Scientist: How does a nanobody cover a site where aromatic rings, which prefer to be buried, lie beside charged groups that need water or a polar partner? The target is the tetratricopeptide protein TPR_4 from the Bacteroidota/Chlorobiota group, possibly a single domain of it.

The target sequence is: MDRLEQLLQFYREDPDDAFTRFALAQEYWKRGEVAQALHFFEELVRDHPDYVGTYYHLARLYRELGRTEDAVRTYRQGIEVARRVGDVKSLAELQDALMALELGEA

The starting nanobody is: EVQLVESGGGLVQPGGSLTLSCAASGFTLSSYINAWYRQAPGKKRELVAGVNSRGRTLYMDSVKGRFTISRDNAKNSVYLQMNSLRAEDTAVYYCAAIAGDPDESDYWGQGTLVTVSS

A model of the two together, with the target as the first chain:
């Protein structure tokens, strides 16, 4: 059973669902389709800025692309959102990732 | 402990009805896409019906109008009401919660057998 085909069925029924867009971004990334992954993640930041899951993964994608300043900015956005919505697990994960990135850059 | 447990399968005559239930423990069902799949002997597992985290539903064409998926968030459960059953609906039915992260495993139940036979 093809996970991308399943996710696209759900996407066609509800294209504005943040969870489905997030799952598609992740699946495209796993398949090496970086342009599509980036498109869906950046669209999530624009259309669903309070969907906390976006920020950790988008920042990691920016890091893999060598876009370090974009990655830092994205981690910081995610921290602000996670704090505002009270997502303690995501907040800790984002803070740790930002610290590791900044220490590796120092 | 994460678990999905299906129930409600059985033997039914053509034209009959069954309700399948799927209870989740250890996680919140509505945080995932919830779906029912089925697998008939010698066939690939296929999506039957789904409901996303916003409550929007999806059905394969062969069951549209006969099956209804629903979710009760208070009971952390998802249901499949199956009406006007046909012999072709005979299969093992699986409840699933589809993860957003491909490195996280999807959650699957053990399956419940539905047999439609005269």
């Amino acid at each position: 059973m093809d996970r991308l085909e399943q996710l696209l069925q759900f996407y066609r029924e509800d294209p504005d669902d943040a969870f489905t867009r997030f799952a598609l971004a992740q699946e495209y990334w796993k398949r090496g389709e970086v342009a599509q992954a980036l498109h869906f993640f950046e669209e999530l930041v624009r259309d669903h800025p309070d969907y906390v899951g976006t920020y950790y993964h988008l920042a990691r994608l920016y890091r893999e692309l060598g876009r370090t300043e974009d990655a830092v900015r994205t981690y910081r956005q995610g921290i602000e959102v996670a704090r505002r919505v009270g997502d303690v697990k995501s907040l800790a994960e984002l803070q740790d990732a930002l610290m590791a990135l900044e220490l590796g850059e120092a | 402990e994460v678990q999905l447990v299906e129930s409600g399968g059985g033997l039914v005559q053509p034209g009959g009805s069954l309700t399948l239930s799927c209870a989740a423990s250890g996680f919140t069902l509505s945080s995932y896409i919830n779906a029912w799949y089925r697998q008939a002997p010698g066939k690939k597992r296929e999506l039957v019906a789904g409901v996303n985290s916003r409550g929007r539903t999806l059905y394969m064409d062969s069951v549209k109008g006969r099956f209804t998926i629903s979710r009760d968030n208070a009971k952390n459960s998802v249901y499949l009401q199956m009406n006007s059953l046909r012999a072709e609906d005979t299969a093992v039915y699986y409840c699933a919660a589809i993860a957003g992260d491909p490195d996280e495993s999807d959650y699957w139940g053990q399956g419940t057998l539905v047999t439609v036979s005269s």

Colleague: Every structure and every effect on binding we discuss is computed, not measured. Numbering runs sequentially along each chain, without an antibody scheme.

At the start, binder Ile33 in CDR1 rests against target Phe10 and Phe19. The CDR2 loop faces the target's acidic Glu13, Asp14, Asp16 and Asp17, while CDR3 reaches target Arg3 and Gln26, and the framework meets target Met1 and Gln6. Each step mutates the best design so far, the template, and is compared with it.

Scientist: What does R56Y do in CDR2?

Colleague: It ranks about level, so the start remains the template. Binder Arg56 lies against target Asp14 and hydrogen-bonds to the backbone of target Glu13. Tyrosine keeps only the Asp14 contact, while binder Tyr32 picks up target Phe19. The loss and gain may offset each other.

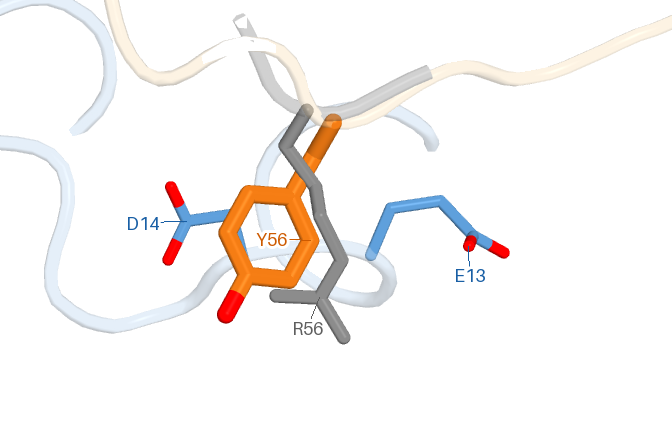
R56Y is shown with the old side chain in gray, the new one in orange, and target Glu13 and Asp14 in blue. The close-ups each come from a single predicted structure, whose polar contacts are dashed; the text counts only contacts that most of the models share.

Scientist: And N52G, in the same loop?

Colleague: The modelled interaction gets far weaker, and the mutation is dropped. Binder Asn52 hydrogen-bonds to target Asp14, whereas the glycine variant cannot be placed reliably on the target. Glycine removes the bonding amide and loosens the backbone, and either could contribute.

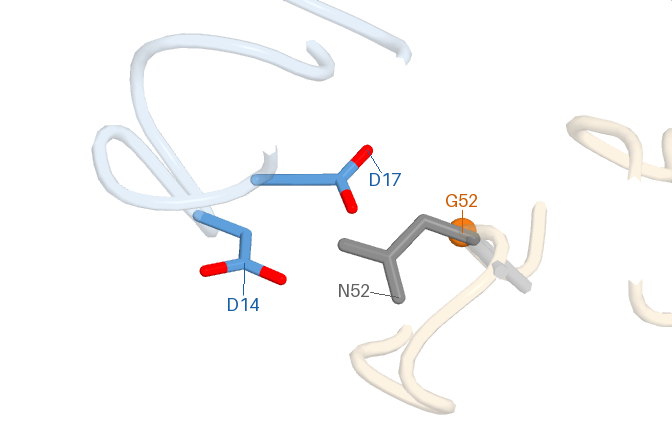
N52G is shown with target Asp14 and Asp17.

Scientist: How does S53T fare next door?

Colleague: It ranks higher and becomes the template. Binder Ser53 hydrogen-bonds to target Asp17; threonine instead leans on target Phe19, and binder Arg54 loses its packing against target Asp14. Threonine adds a methyl group while retaining a hydroxyl, which plausibly suits this border between aromatic and acidic surface.

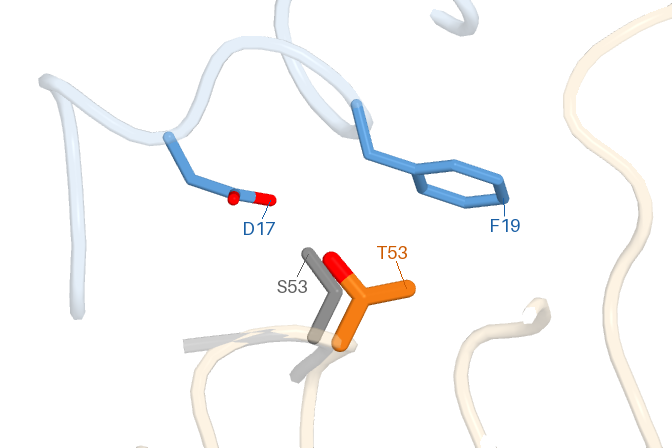
S53T is shown with target Asp17 and Phe19.

Scientist: What about R56K?

Colleague: That scores above the template and is carried forward with S53T. In this background, arginine and lysine both lie against target Glu13 and Asp14, offering positive charge to the acids. Binder Met60 gains contact with target Gln9, while binder Leu58 loses target Glu13. These small shifts do not clearly explain the gain.

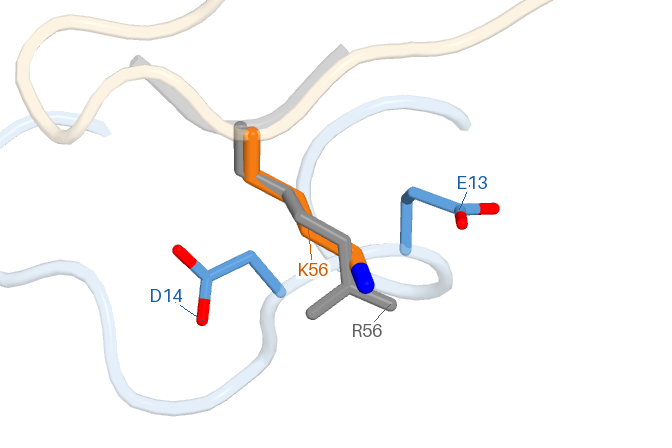
R56K is shown beside target Glu13 and Asp14.

Scientist: What happens with I33R in CDR1?

Colleague: It ranks far lower, so isoleucine stays. Binder Ile33 gives target Phe10 and Phe19 a compact hydrocarbon partner. With arginine, no trustworthy arrangement of the complex emerges. A likely reason is the cost of fitting a long, charged side chain against those rings, away from water.

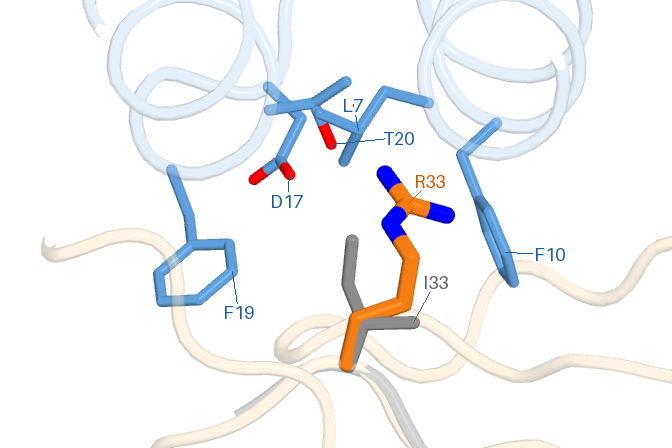
I33R, laid onto the earlier design's pose, is shown with target Leu7, Phe10, Asp17, Phe19 and Thr20.

Scientist: And T57H, back in CDR2?

Colleague: The ranking hardly moves, and the template stands. Both threonine and histidine only graze target Glu13, so the ring apparently finds little to engage.

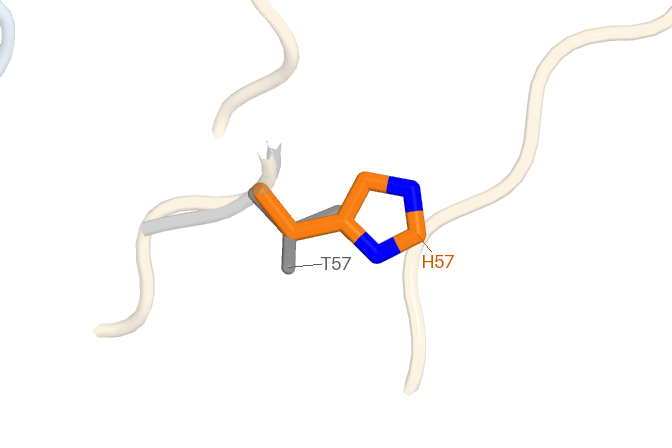
T57H is shown, with no target residue close enough to draw.

Scientist: What does G100A do in CDR3?

Colleague: The modelled interaction gets stronger, and G100A joins S53T/R56K in the template. Binder Gly100 only skims the target. Alanine settles against target Phe19, Phe22 and Ala23, and its backbone hydrogen-bonds to target Arg3 and Gln26. Nearby, binder Pro102 gains contact with target Arg3, and binder Asp103 forms a salt bridge to target Lys30.

The methyl group probably fills a small nonpolar hollow. Alanine also restricts the backbone more than glycine does, which may help hold the loop where its polar groups can pair.

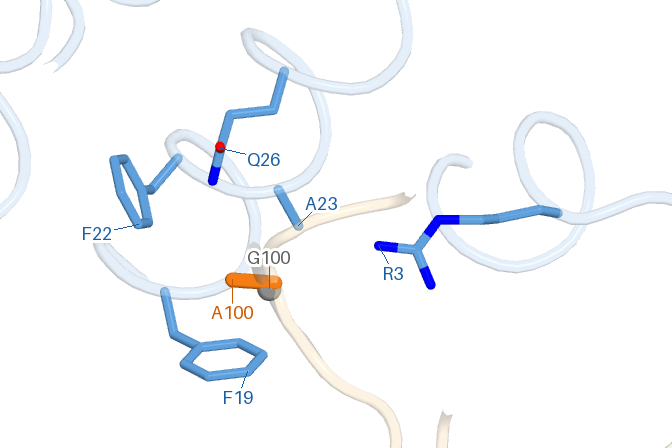
G100A is shown among target Arg3, Phe19, Phe22, Ala23 and Gln26.

Scientist: How does S31D compare, in CDR1?

Colleague: It scores about even and is not kept. Serine and aspartate each merely brush target Phe19, so the added charge can probably stay in water.

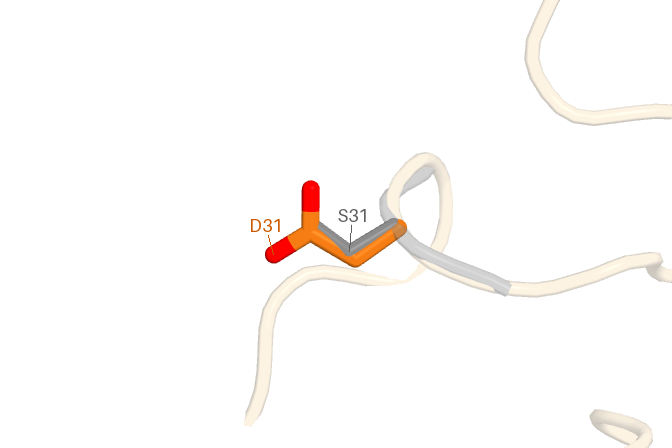
S31D is shown, with no target residue within drawing distance.

Scientist: And I33L?

Colleague: Its rank is much the same, leaving Ile33 in place. Leucine covers target Phe10 and Phe19 as isoleucine does. Binder Asn52 gains contact with target Phe10, and binder Arg54 loses packing on target Asp14, which this template had regained. Together with the arginine result, this suggests that nonpolar character matters more here than exact branching.

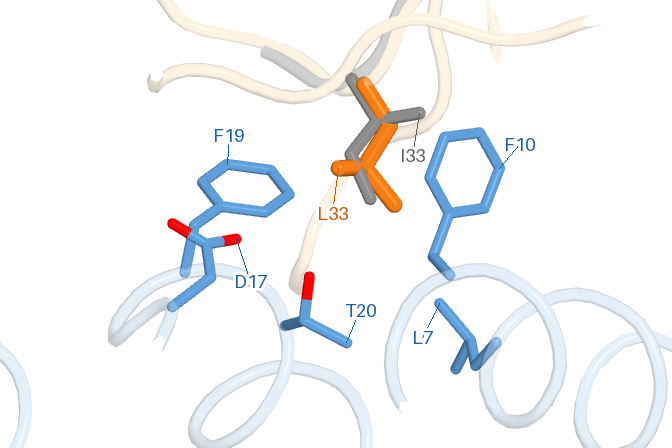
I33L is shown with target Leu7, Phe10, Asp17, Phe19 and Thr20.

Scientist: What comes of A100H?

Colleague: It scores below the template, which keeps alanine. Histidine still meets target Phe19, Phe22 and Ala23 and retains the backbone hydrogen bond to target Arg3, but the one to target Gln26 disappears. The larger, more polar ring may fit less comfortably and displace the backbone.

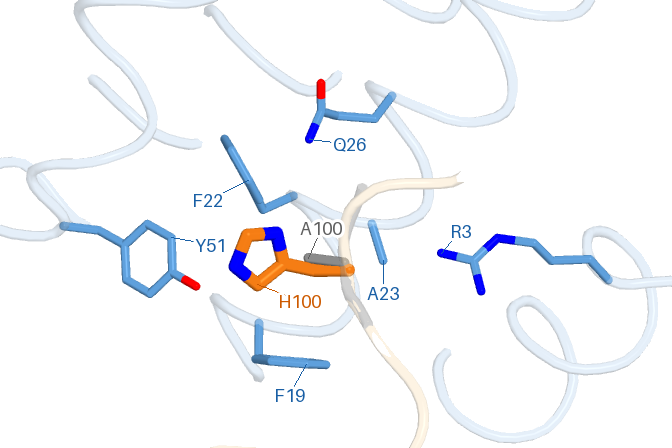
A100H is shown with target Arg3, Phe19, Phe22, Ala23, Q26 and Tyr51.

Scientist: What about T28I in CDR1?

Colleague: The modelled interaction is essentially unchanged, so threonine remains. Neither side chain makes lasting contact with the target, and the extra hydrocarbon presumably has nothing to cover.

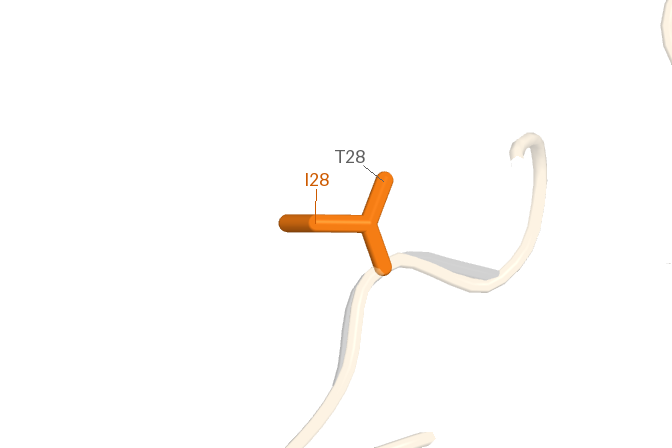
T28I is shown, with no target residue near enough to include.

Scientist: How does L58Y fare in CDR2?

Colleague: This step ranks lower and is set aside. Binder Leu58 sits against target Gln9 and Phe10. Tyrosine keeps both, reaches target Glu13 and hydrogen-bonds to Gln9. Meanwhile, binder Leu47 gains target Phe10, and binder Met60 loses target Gln9. The ring may disturb the neighbouring fit, and a new hydrogen bond need not help when its partners must give up water to form it.

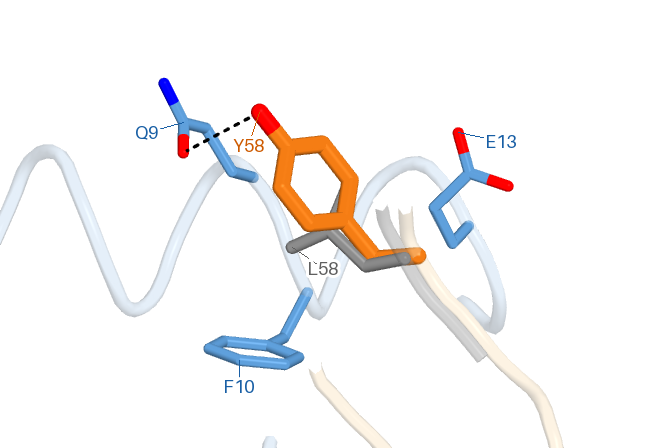
L58Y is shown against target Gln9, Phe10 and Glu13.

Scientist: And V51I, also in CDR2?

Colleague: It roughly ties with the template and is not adopted. Either side chain makes only glancing contact with target Phe10. Binder Asn52 gains contact with target Asp17, without evident benefit.

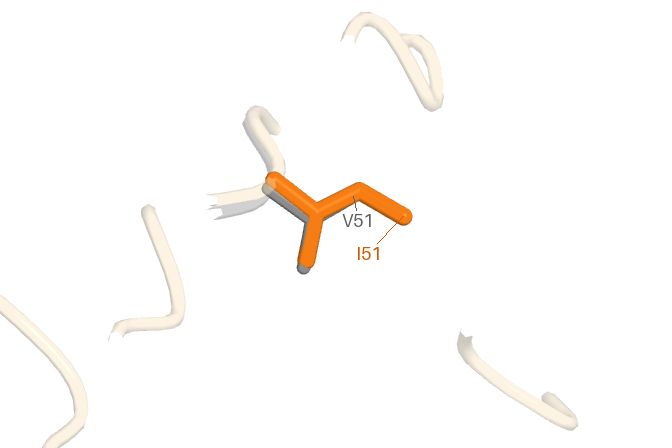
V51I is shown, with no target residue close enough to draw.

Scientist: What does R54K do in that loop?

Colleague: The modelled interaction gets weaker, so arginine stays. Binder Arg54 lies against target Asp14 and Asp17 and forms a salt bridge with Asp14, whereas lysine scarcely reaches Asp17. Binder Thr53 also loses a hydrogen bond it makes to target Asp17 in this template, and binder Tyr37 and Leu58 lose packing on target Gln6 and Gln9, respectively. Charge alone seems insufficient: arginine's longer reach and broad guanidinium group probably engage these acids in a way lysine cannot.

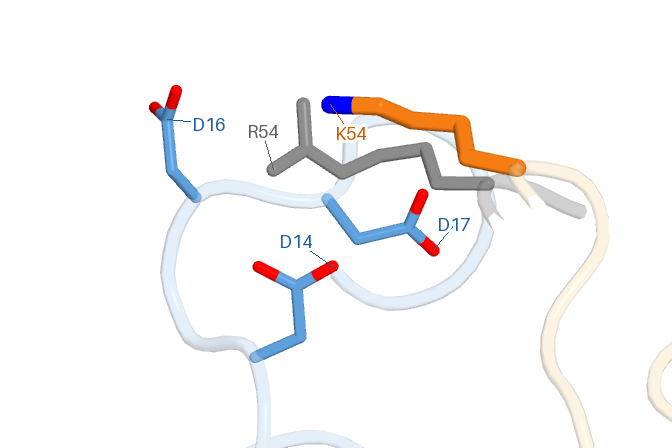
R54K is shown with target Asp14, Asp16 and Asp17.

Scientist: What about P102W in CDR3?

Colleague: There is no clear change in rank, and proline is retained. Binder Pro102 touches target Arg3, Gln26, Glu27 and Lys30. Tryptophan lies against target Gln26, Trp29 and Lys30, with a backbone hydrogen bond to Gln26. However, binder Ala100 loses its bond to target Arg3, binder Asp103 its salt bridge to target Lys30, and binder Arg54 its packing on target Asp14. It looks like an even exchange.

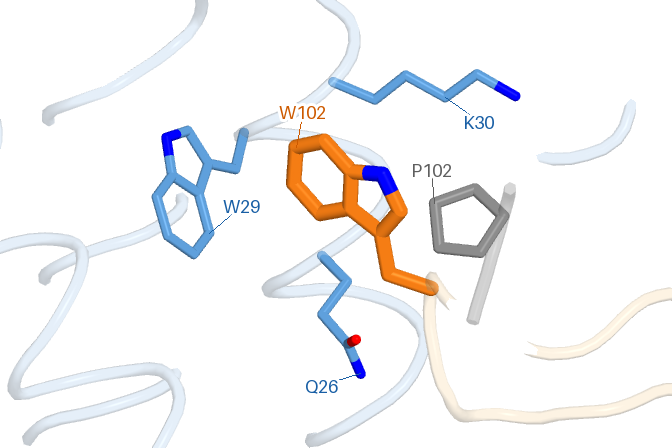
P102W is shown with target Gln26, Trp29 and Lys30, the old binder laid onto the new pose.

Scientist: And S31T?

Colleague: It scores on a par with the template, which keeps serine. Threonine, like serine and aspartate, hardly meets target Phe19, suggesting that this position lies at the rim of the interface.

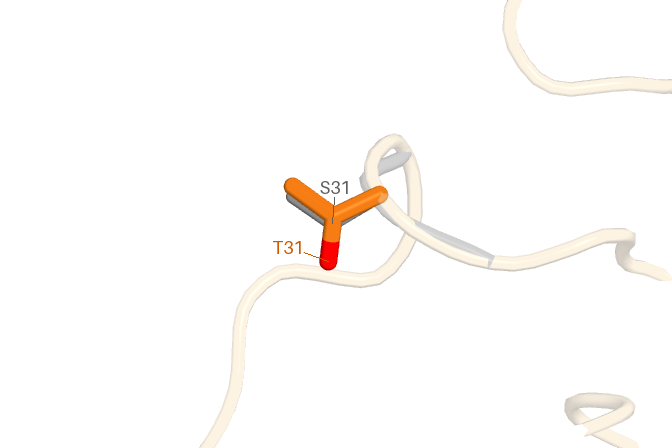
S31T is shown, with no target residue within drawing distance.

Scientist: How does L58N compare?

Colleague: It ranks lower, and leucine stays. Asparagine keeps contact with target Gln9 and Phe10 and adds Glu13. As with tyrosine, binder Leu47 gains target Phe10 while binder Met60 loses target Gln9; here binder Ala100 also loses its bond to target Gln26. Both replacements bring polar groups and a different shape, so leucine may simply match the Phe10 surface better.

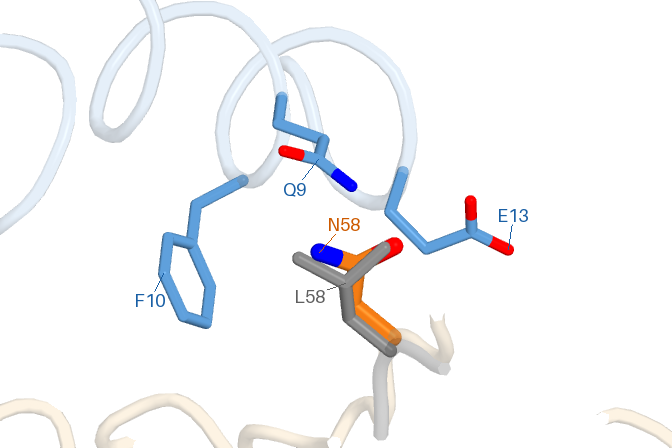
L58N is shown against target Gln9, Phe10 and Glu13.

Scientist: Which design stands highest overall?

Colleague: The S53T/R56K/G100A template ranks far higher than the start, and its interface is predicted with confidence.

Its sequence is: EVQLVESGGGLVQPGGSLTLSCAASGFTLSSYINAWYRQAPGKKRELVAGVNTRGKTLYMDSVKGRFTISRDNAKNSVYLQMNSLRAEDTAVYYCAAIAADPDESDYWGQGTLVTVSS

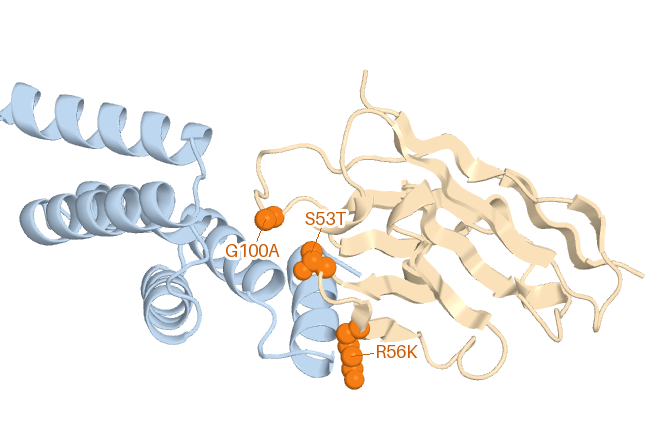
The whole complex is shown with the target pale blue, the binder pale orange, and the S53T/R56K/G100A side chains as orange spheres.

Scientist: So what does this target want from a binder?

Colleague: The predictions favor compact nonpolar side chains over its aromatic rings: isoleucine or leucine at binder position 33 for target Phe10 and Phe19, leucine at 58 for target Gln9 and Phe10, and alanine at 100 for target Phe19, Phe22 and Ala23.

Along the acidic stretch, they favor binder Asn52 and Arg54 pairing with target Asp14, binder Thr53 spanning target Asp17 and Phe19, and binder Lys56 beside target Glu13 and Asp14. The final model also pairs binder Asp103 with target Lys30, binder Asp106 and the Ala99 backbone with target Arg3, and binder Tyr37 with target Gln6, though no step tests those positions.

The mutations tried at binder positions 28, 31, 51, 57 and 102 make little difference. The predictions argue most strongly against glycine at 52 and arginine at 33, and also against lysine at 54, tyrosine or asparagine at 58, and histidine at 100.